# Redesigning a minibinder for the cysteine protease Prp

The surface covered by this minibinder combines a β-strand near the target's C-terminus, a neighbouring helix and a short stretch near the N-terminus. The target is Prp, the ribosomal processing cysteine protease of Bacilli, and the binder has 87 residues.

Target sequence: MITVTIYSDENRKSYGFEISGHALSDIYGRDLVCAGASAVAFGAVNAIPQITGITPEIEQGAEGGYLKVTVPQAELNDETDAKLQVILNTMVTQFYTMTASYSEYIELKYKMI

Starting binder sequence: DYPGYELVYSSDNFKLYGKLIKREVDKDGIAMVEMEFILPNKNRKLIIENLRVKEKLYDSDEAIMKRLEKKAKKRGLEFAEDFLAKH

Predicted complex (target, then binder):
């Protein structure tokens, strides 16, 4: 099971997310759900600095089964915060779309901070 | 069907299920309630964890915990509505 966790504050904004686990969805090829989740996650990771100018803090596991991304809030202003929320909301929609087809292999969680 | 969850909200558009995770009072007299929610939508679901509400204790524990549970359910519903509007 791949777990996508979005960390959300009381105002329903996010400045971080985490992806962990393995889907084990395809015996013959590669794990297609893992490949899709990686594309969505790294697309967002690359969009953040390109659109907001803010470099996220990234933690990766040595085996590739873990990614944690944190955007330092102190570097944001109202405009770049709004752009960040659009990027993260788009990423969430893409993960939520994946859960419709791959519900046994990927789950989406919000963890309130 | 979600074992351990209760139906918190139901309409033609969606249902929200909630589960009390814990109730505690810390050493400073702050009461806290934590709930977890499931927002199902056909073959999809969203999970909301670690939703916590707090209040300073200066009334009976039971009255405060009841109020915090209602507040947690309200916040969970507000989160679910916002999520569905955006996604």
């Amino acid at each position: 099971m791949i777990t996508v966790t979005i960390y959300s504050d009381e105002n329903r904004k996010s400045y971080g997310f985490e992806i962990s686990g393995h889907a084990l969805s395809d015996i013959y090829g590669r794990d297609l759900v893992c490949a899709g989740a990686s594309a969505v996650a790294f697309g967002a990771v690359n969009a953040i600095p390109q659109i907001t100018g803010i470099t996220p803090e990234i933690e990766q596991g040595a085996e590739g089964g873990y990614l944690k991304v944190t955007v330092p809030q102190a570097e944001l202003n109202d405009e770049t915060d709004a752009k960040l929320q659009v990027i993260l909301n788009t990423m969430v929609t893409q993960f939520y779309t994946m859960t419709a087809s791959y519900s046994e292999y990927i789950e989406l969680k919000y963890k309130m901070i | 069907d979600y074992p351990g969850y209760e139906l918190v909200y139901s309409s033609d558009n969606f249902k929200l299920y909630g589960k009390l995770i814990k109730r505690e009072v810390d050493k400073d007299g702050i009461a806290m309630v934590e709930m977890e929610f499931i927002l199902p939508n056909k073959n999809r679901k969203l999970i909301i964890e670690n939703l916590r509400v707090k209040e300073k204790l200066y009334d009976s524990d039971e009255a405060i915990m009841k109020r915090l549970e209602k507040k947690a359910k309200k916040r969970g519903l507000e989160f679910a509505e916002d999520f569905l509007a955006k996604h």

Initially, the binder's fourth strand pairs with the target strand from Leu108 to Met112. The binder's helix and tail lie against target Arg12 and the helical residues Asn89, Val92, Thr93 and Tyr96. All structures and effects on binding are computed, and none has been tested experimentally. Each trial modifies the parent sequence, meaning the best design up to that point.

## Trial 1. N50G and L51M

In the binder's pairing strand, Asn50 hydrogen-bonds to the backbone of target Met112, and Leu51 rests against the same residue. As a variant of the starting design, N50G with L51M is a stronger predicted binder and becomes the parent sequence.

Gly50 only grazes Met112, Met51 preserves the nonpolar contact, and binder Arg52 now bonds to the Met112 backbone. Glycine and a flexible methionine may let the strand settle more comfortably, although their contributions cannot be separated.

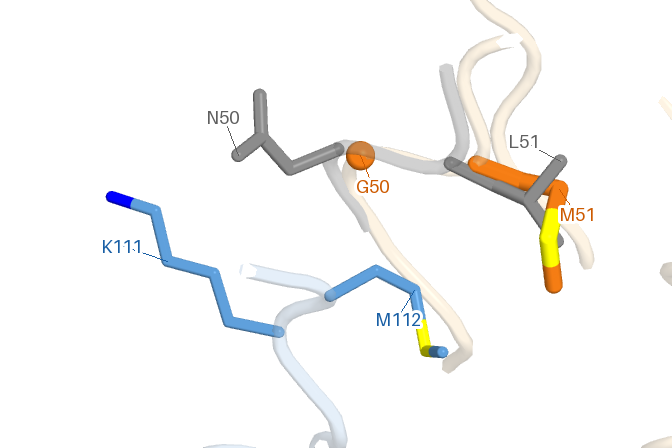
N50G and L51M beside target Lys111 and Met112, with old side chains gray, new ones orange and target residues blue. Dashes in these pictures mark polar contacts in a single prediction; only those that persist from model to model count as bonds in the text.

## Trial 2. R44K and K86L

Binder Arg44 lies against Tyr96 and Ala100 of the target helix, while Lys86 brushes target Arg12, Asn89 and Thr93. R44K with K86L leaves predicted binding essentially unchanged, and the parent sequence stays.

Lys44 keeps arginine's contacts, probably because it is similarly long and flexible, and Leu86 meets Asn89. Binder Lys45 gains a backbone hydrogen bond to target Thr99, but His87 loses its bond to the Asn89 backbone.

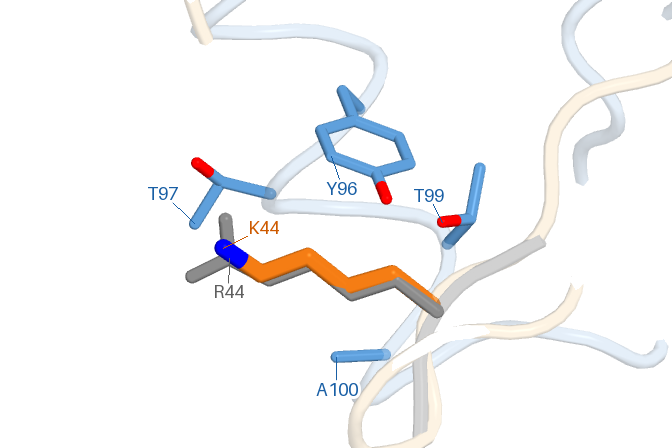
R44K with target Tyr96, Thr97, Thr99 and Ala100.

## Trial 3. I47Y and H87Y

Binder Ile47 pairs through its backbone with target Leu108 and Tyr110 and touches Lys109. Terminal His87 hydrogen-bonds to target Thr93 and the Asn89 backbone. Taken together, I47Y and H87Y appear in the model to disfavor binding.

Tyr47 preserves the pairing and reaches target Glu107. Tyr87 bonds to Asn89 but no longer to Thr93, and binder Phe83 loses target Val92. The larger terminal ring may crowd this patch.

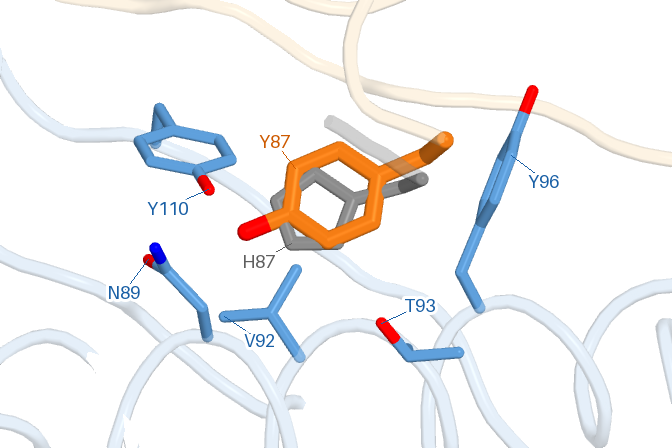
H87Y with target Asn89, Val92, Thr93 and Tyr96.

## Trial 4. N41H, K66E and A85L

Binder Asn41, in the third strand, grazes target Tyr96, whereas helical Lys66 and Ala85 make no lasting target contact. When N41H, K66E and A85L are introduced, the predicted complex is weaker.

The new residues remain just as peripheral, and binder Phe79 loses target Ser8. These contacts do little to explain the decline.

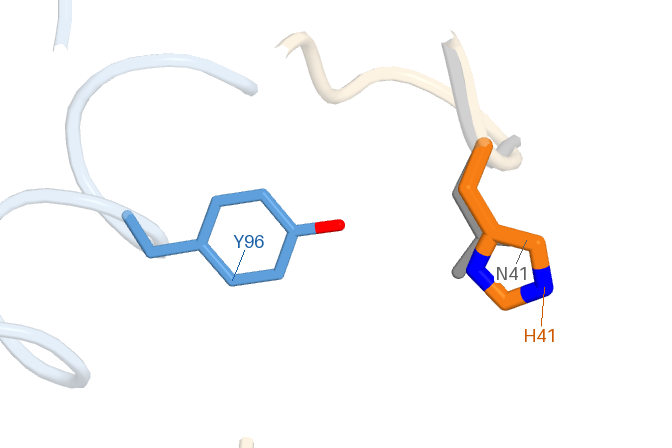
N41H beside target Tyr96.

## Trial 5. N43P and I48K

Binder Asn43 touches target Ala100 from a loop, and Ile48 in the pairing strand meets target Met112. With N43P and I48K, the modelled complex seems far more loosely bound.

No reliable arrangement emerges. Lysine brings a charge to a nonpolar contact and proline restricts the loop, so either could be responsible.

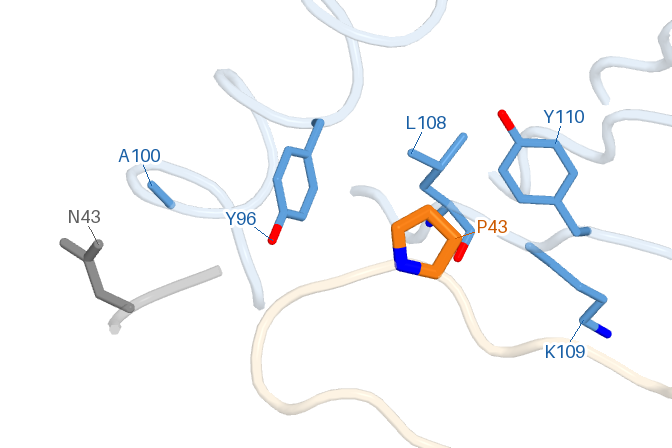
N43P laid onto the parent's pose, near target Tyr96 and Ala100.

## Trial 6. E49Q, F83V and K86S

Binder Glu49 forms a salt bridge with target Lys109, Phe83 nestles against target Val92, Tyr96 and Tyr110, and Lys86 is marginal. By the model's reckoning, the E49Q, F83V and K86S variant is a much weaker binder than the parent sequence.

Gln49 keeps the backbone pairing but offers Lys109 only a neutral hydrogen bond. Val83 touches Tyr110 and Arg12 without reaching Val92 or Tyr96, and Ser86 bonds to Arg12. Lost charge pairing and an underfilled hydrophobic patch are both plausible causes.

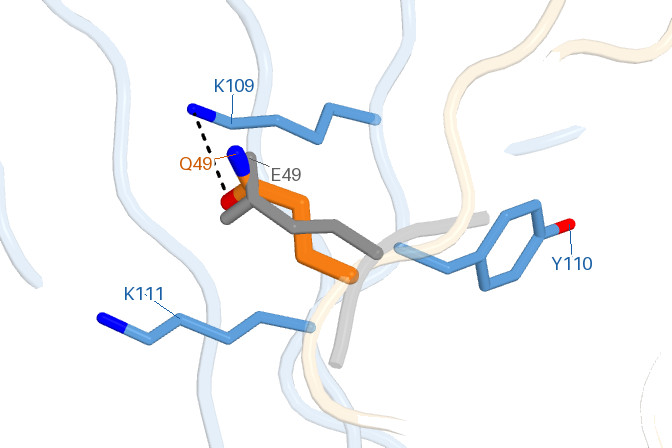
E49Q with target Lys109, Tyr110 and Lys111.

## Trial 7. R44Q, F79Y and K86N

Binder Arg44 rests on target Tyr96 and Ala100, Phe79 spans target Ser8, Arg12, Tyr110 and Met112, and Lys86 sits at the edge. The R44Q, F79Y and K86N variant is expected to bind far more weakly than its parent.

Gln44 hydrogen-bonds to Tyr96 and target Thr99, while Asn86 stays peripheral. Tyr79 retains only Arg12 and Met112, and binder Met51 and Arg52 let go of Met112. The added polar contacts apparently cannot compensate.

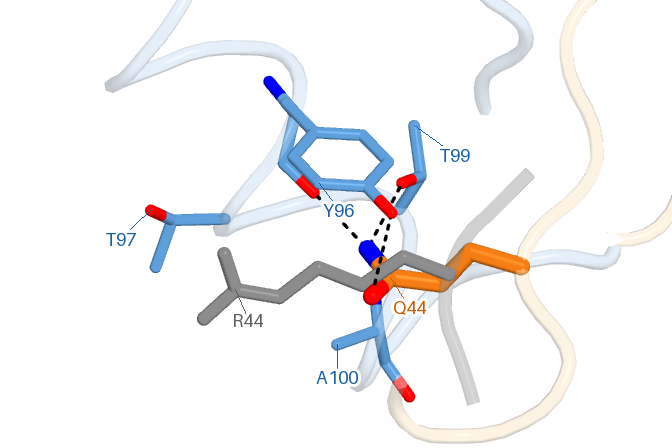
R44Q with target Tyr96, Thr97, Thr99 and Ala100.

## Trial 8. L46V, G50L and D82Q

Binder Leu46 lies against target Leu108 and Tyr110, Gly50 skims Met112, and Asp82 touches Arg12. L46V with G50L and D82Q greatly weakens predicted binding.

The model cannot place this binder with confidence. Valine shortens a hydrophobic contact, leucine adds bulk where glycine had none, and glutamine removes a negative charge near arginine. Any of these could contribute.

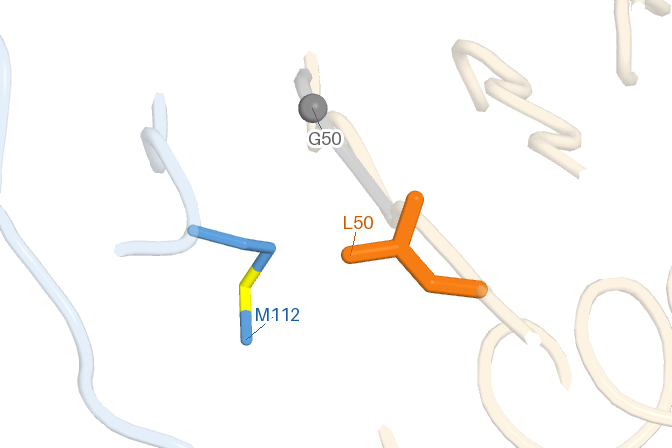
G50L laid onto the parent's pose, beside target Met112.

## Trial 9. R44F, I47E and E49K

Binder Arg44 contacts target Tyr96 and Ala100, while Ile47 and Glu49 flank target Lys109, the latter through a salt bridge. Taken together, R44F, I47E and E49K appear strongly to disfavor binding in the model.

Phe44 still covers the target helix. However, Glu47 sits near target Glu107 and loses its backbone pairing with Leu108, while Lys49 faces Lys109. Repulsion between like charges is a likely cause.

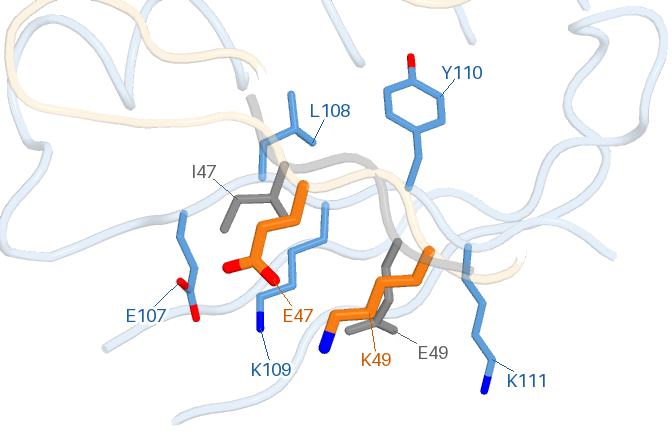
E49K and I47E along the target strand from Glu107 to Lys111.

## Trial 10. N43S, E49F and G50A

Binder Asn43 meets target Ala100, Glu49 pairs its charge with Lys109, and Gly50 passes close to Met112. When N43S, E49F and G50A are introduced, the complex is predicted to be much weaker.

No dependable structure results. Phenylalanine cannot form the salt bridge, and alanine may restrict a backbone shape that glycine allows, but no change is isolated.

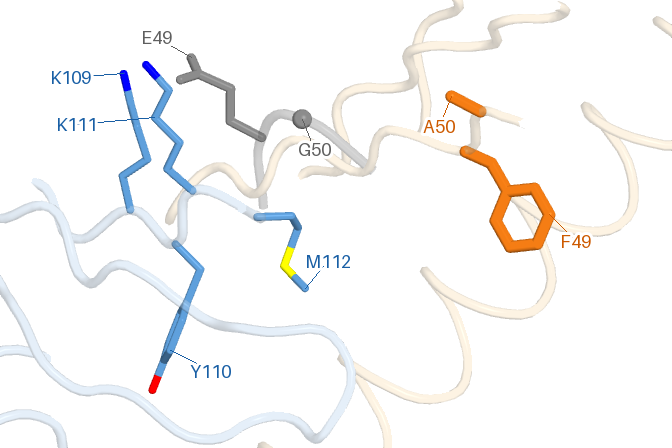
E49F and G50A laid onto the parent's pose, near target Lys109 and Met112.

## Trial 11. N43G, M51V and K56S

Binder Asn43 and Met51 contact target Ala100 and Met112, respectively, while Lys56 has no steady partner on the target. With N43G, M51V and K56S, the modelled complex seems about as tightly bound, so the parent sequence is retained.

Gly43 and Val51 make only glancing contacts, and Ser56 stays uninvolved. Binder Arg44 gains target Thr97, and the Lys45 backbone bonds to Thr99. Closer contact with the helix may offset the reduced cover over Met112.

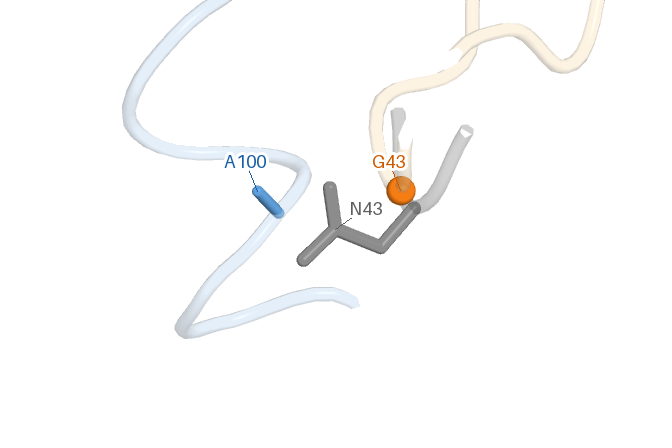
N43G beside target Ala100.

## Trial 12. G50M and F83Y

Binder Gly50 lightly touches target Met112, and Phe83 occupies the patch formed by target Val92, Tyr96 and Tyr110. By the model's reckoning, the G50M and F83Y variant binds far more weakly than the parent sequence.

The binder shifts position. Met50 contacts Met112, but binder Ile48 and Met51 lose it. Tyr83 hydrogen-bonds to target Thr93 and keeps Tyr96 while leaving Val92 and Tyr110. Either addition may pull the binder out of its earlier fit.

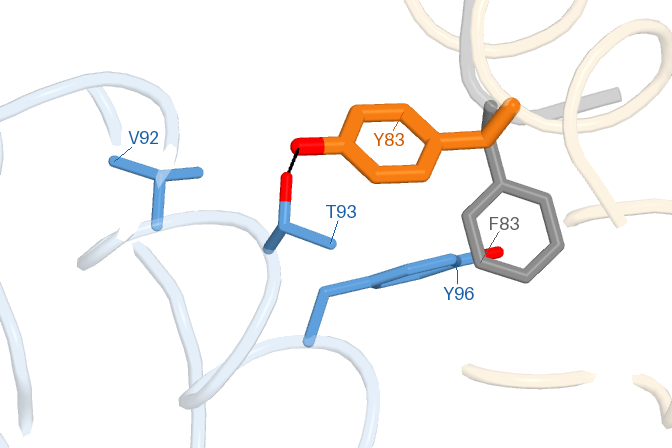
F83Y with target Val92, Thr93 and Tyr96, the old binder laid onto the new pose.

## Trial 13. E49F, D82Y and H87E

Binder Glu49 and Asp82 lie beside target Lys109 and Arg12, respectively, and His87 hydrogen-bonds to the target helix. The E49F, D82Y and H87E variant is a much weaker predicted binder than its parent.

Its placement is uncertain. Aromatic rings replace acids next to positive charges, and the terminal histidine is gone, which may leave too little complementary chemistry.

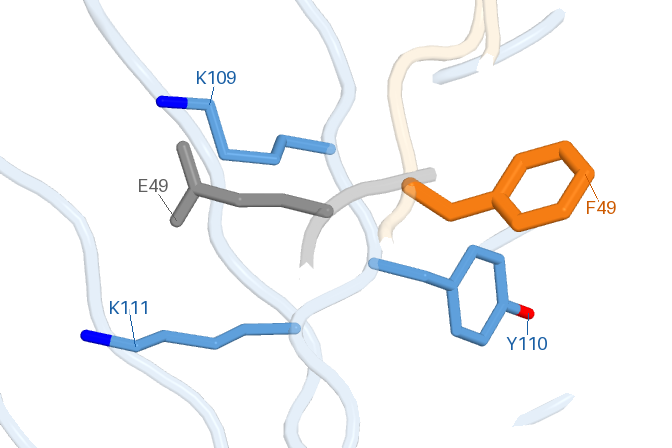
E49F laid onto the parent's pose, near target Lys109, Tyr110 and Lys111.

## Trial 14. M51K, F79Y and F83I

Binder Met51 and Phe79 share target Met112, while Phe83 contacts target Val92, Tyr96 and Tyr110. M51K with F79Y and F83I sharply weakens predicted binding.

Tyr79 keeps phenylalanine's contacts and adds a hydrogen bond to target Ser8. Lys51 only brushes Met112 and Ile113, and Ile83 retains just Tyr110. Reduced hydrophobic coverage probably outweighs the new bond.

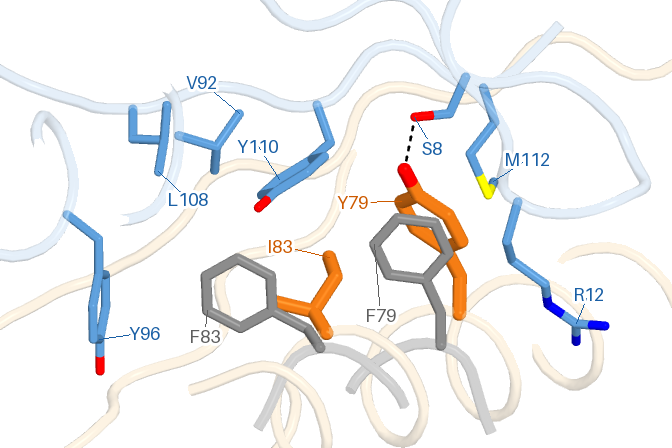
F79Y and F83I with target Ser8, Arg12, Val92, Tyr96, Tyr110 and Met112.

## Trial 15. K45F, I48N and E49K

Binder Lys45 skims target Tyr96, Thr99 and Leu108, Ile48 rests against Met112, and Glu49 forms the salt bridge with Lys109. Taken together, K45F, I48N and E49K appear in the model to disfavor binding heavily.

No convincing complex forms. A polar residue at the Met112 contact and a reversed charge beside Lys109 are both plausible liabilities, while the role of Phe45 is unresolved.

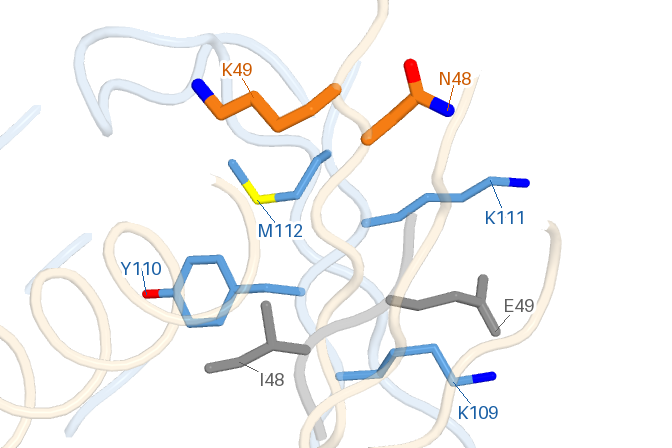
E49K and I48N laid onto the parent's pose, near target Lys109 and Met112.

## Trial 16. E36D, N43G and S60D

Binder Glu36, in the third strand, and Ser60, in a loop, make no lasting target contact, whereas Asn43 touches target Ala100. When E36D, N43G and S60D are introduced, the predicted complex is tighter, and all three changes are kept.

Neither aspartate engages the target. As in trial 11, Gly43 skims Thr99 and Ala100, binder Arg44 gains Thr97, and the Lys45 backbone bonds to Thr99. Glycine may ease the loop toward the helix, here with Met51 intact, but N43G is never tested alone.

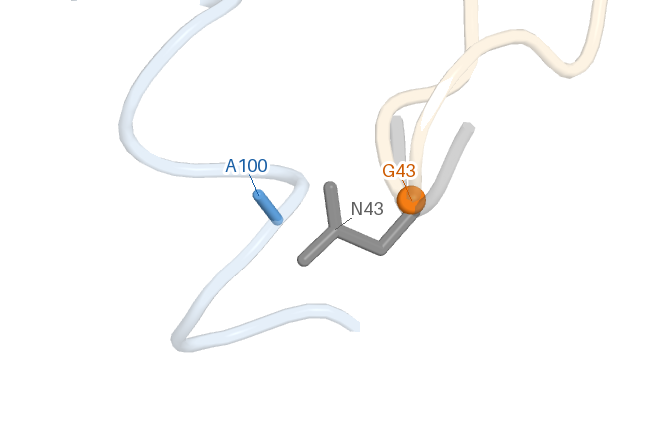
N43G next to target Ala100.

## The resulting design and what the predictions favor

The best design carries E36D, N43G, N50G, L51M and S60D. It is predicted to bind far better than the starting design, with a confidently modelled interface.

Final binder sequence: DYPGYELVYSSDNFKLYGKLIKREVDKDGIAMVEMDFILPNKGRKLIIEGMRVKEKLYDDDEAIMKRLEKKAKKRGLEFAEDFLAKH

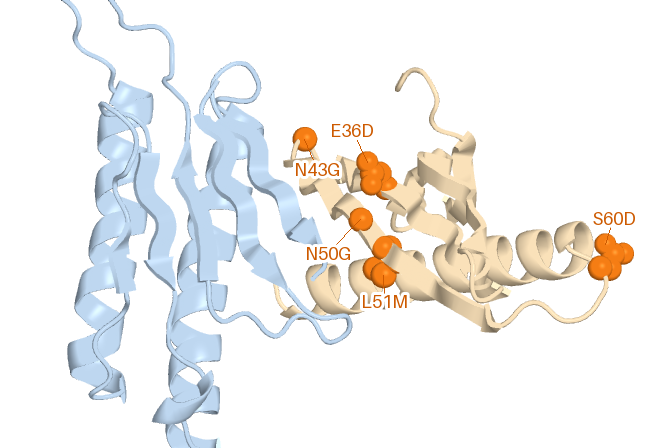
The whole final complex, with the target pale blue, the binder pale orange and side chains that differ from the start as orange spheres.

Because every trial combines changes, preferences at single positions remain inferences. The predictions favor a binder strand whose positions 47 and 49 pair through the backbone with target Leu108, Tyr110 and Met112, with an acid at 49 facing Lys109. They favor nonpolar side chains at 46, 48 and 51, and phenylalanines at 79 and 83, covering target Val92, Tyr96, Leu108, Tyr110 and Met112.

Around this core, the favored binder has glycine at 43 and 50, a long arginine or lysine at 44 along the target helix, and His87 bonding to target Thr93 and Asn89. Binder Asp82 and Arg75 form salt bridges with target Arg12 and Glu10.

The predictions argue against like charges along the paired strands, polar residues at 48, bulk at 50, and smaller or hydroxyl-bearing replacements for the phenylalanines. Extra hydrogen bonds do not appear to repay the loss of hydrophobic fit.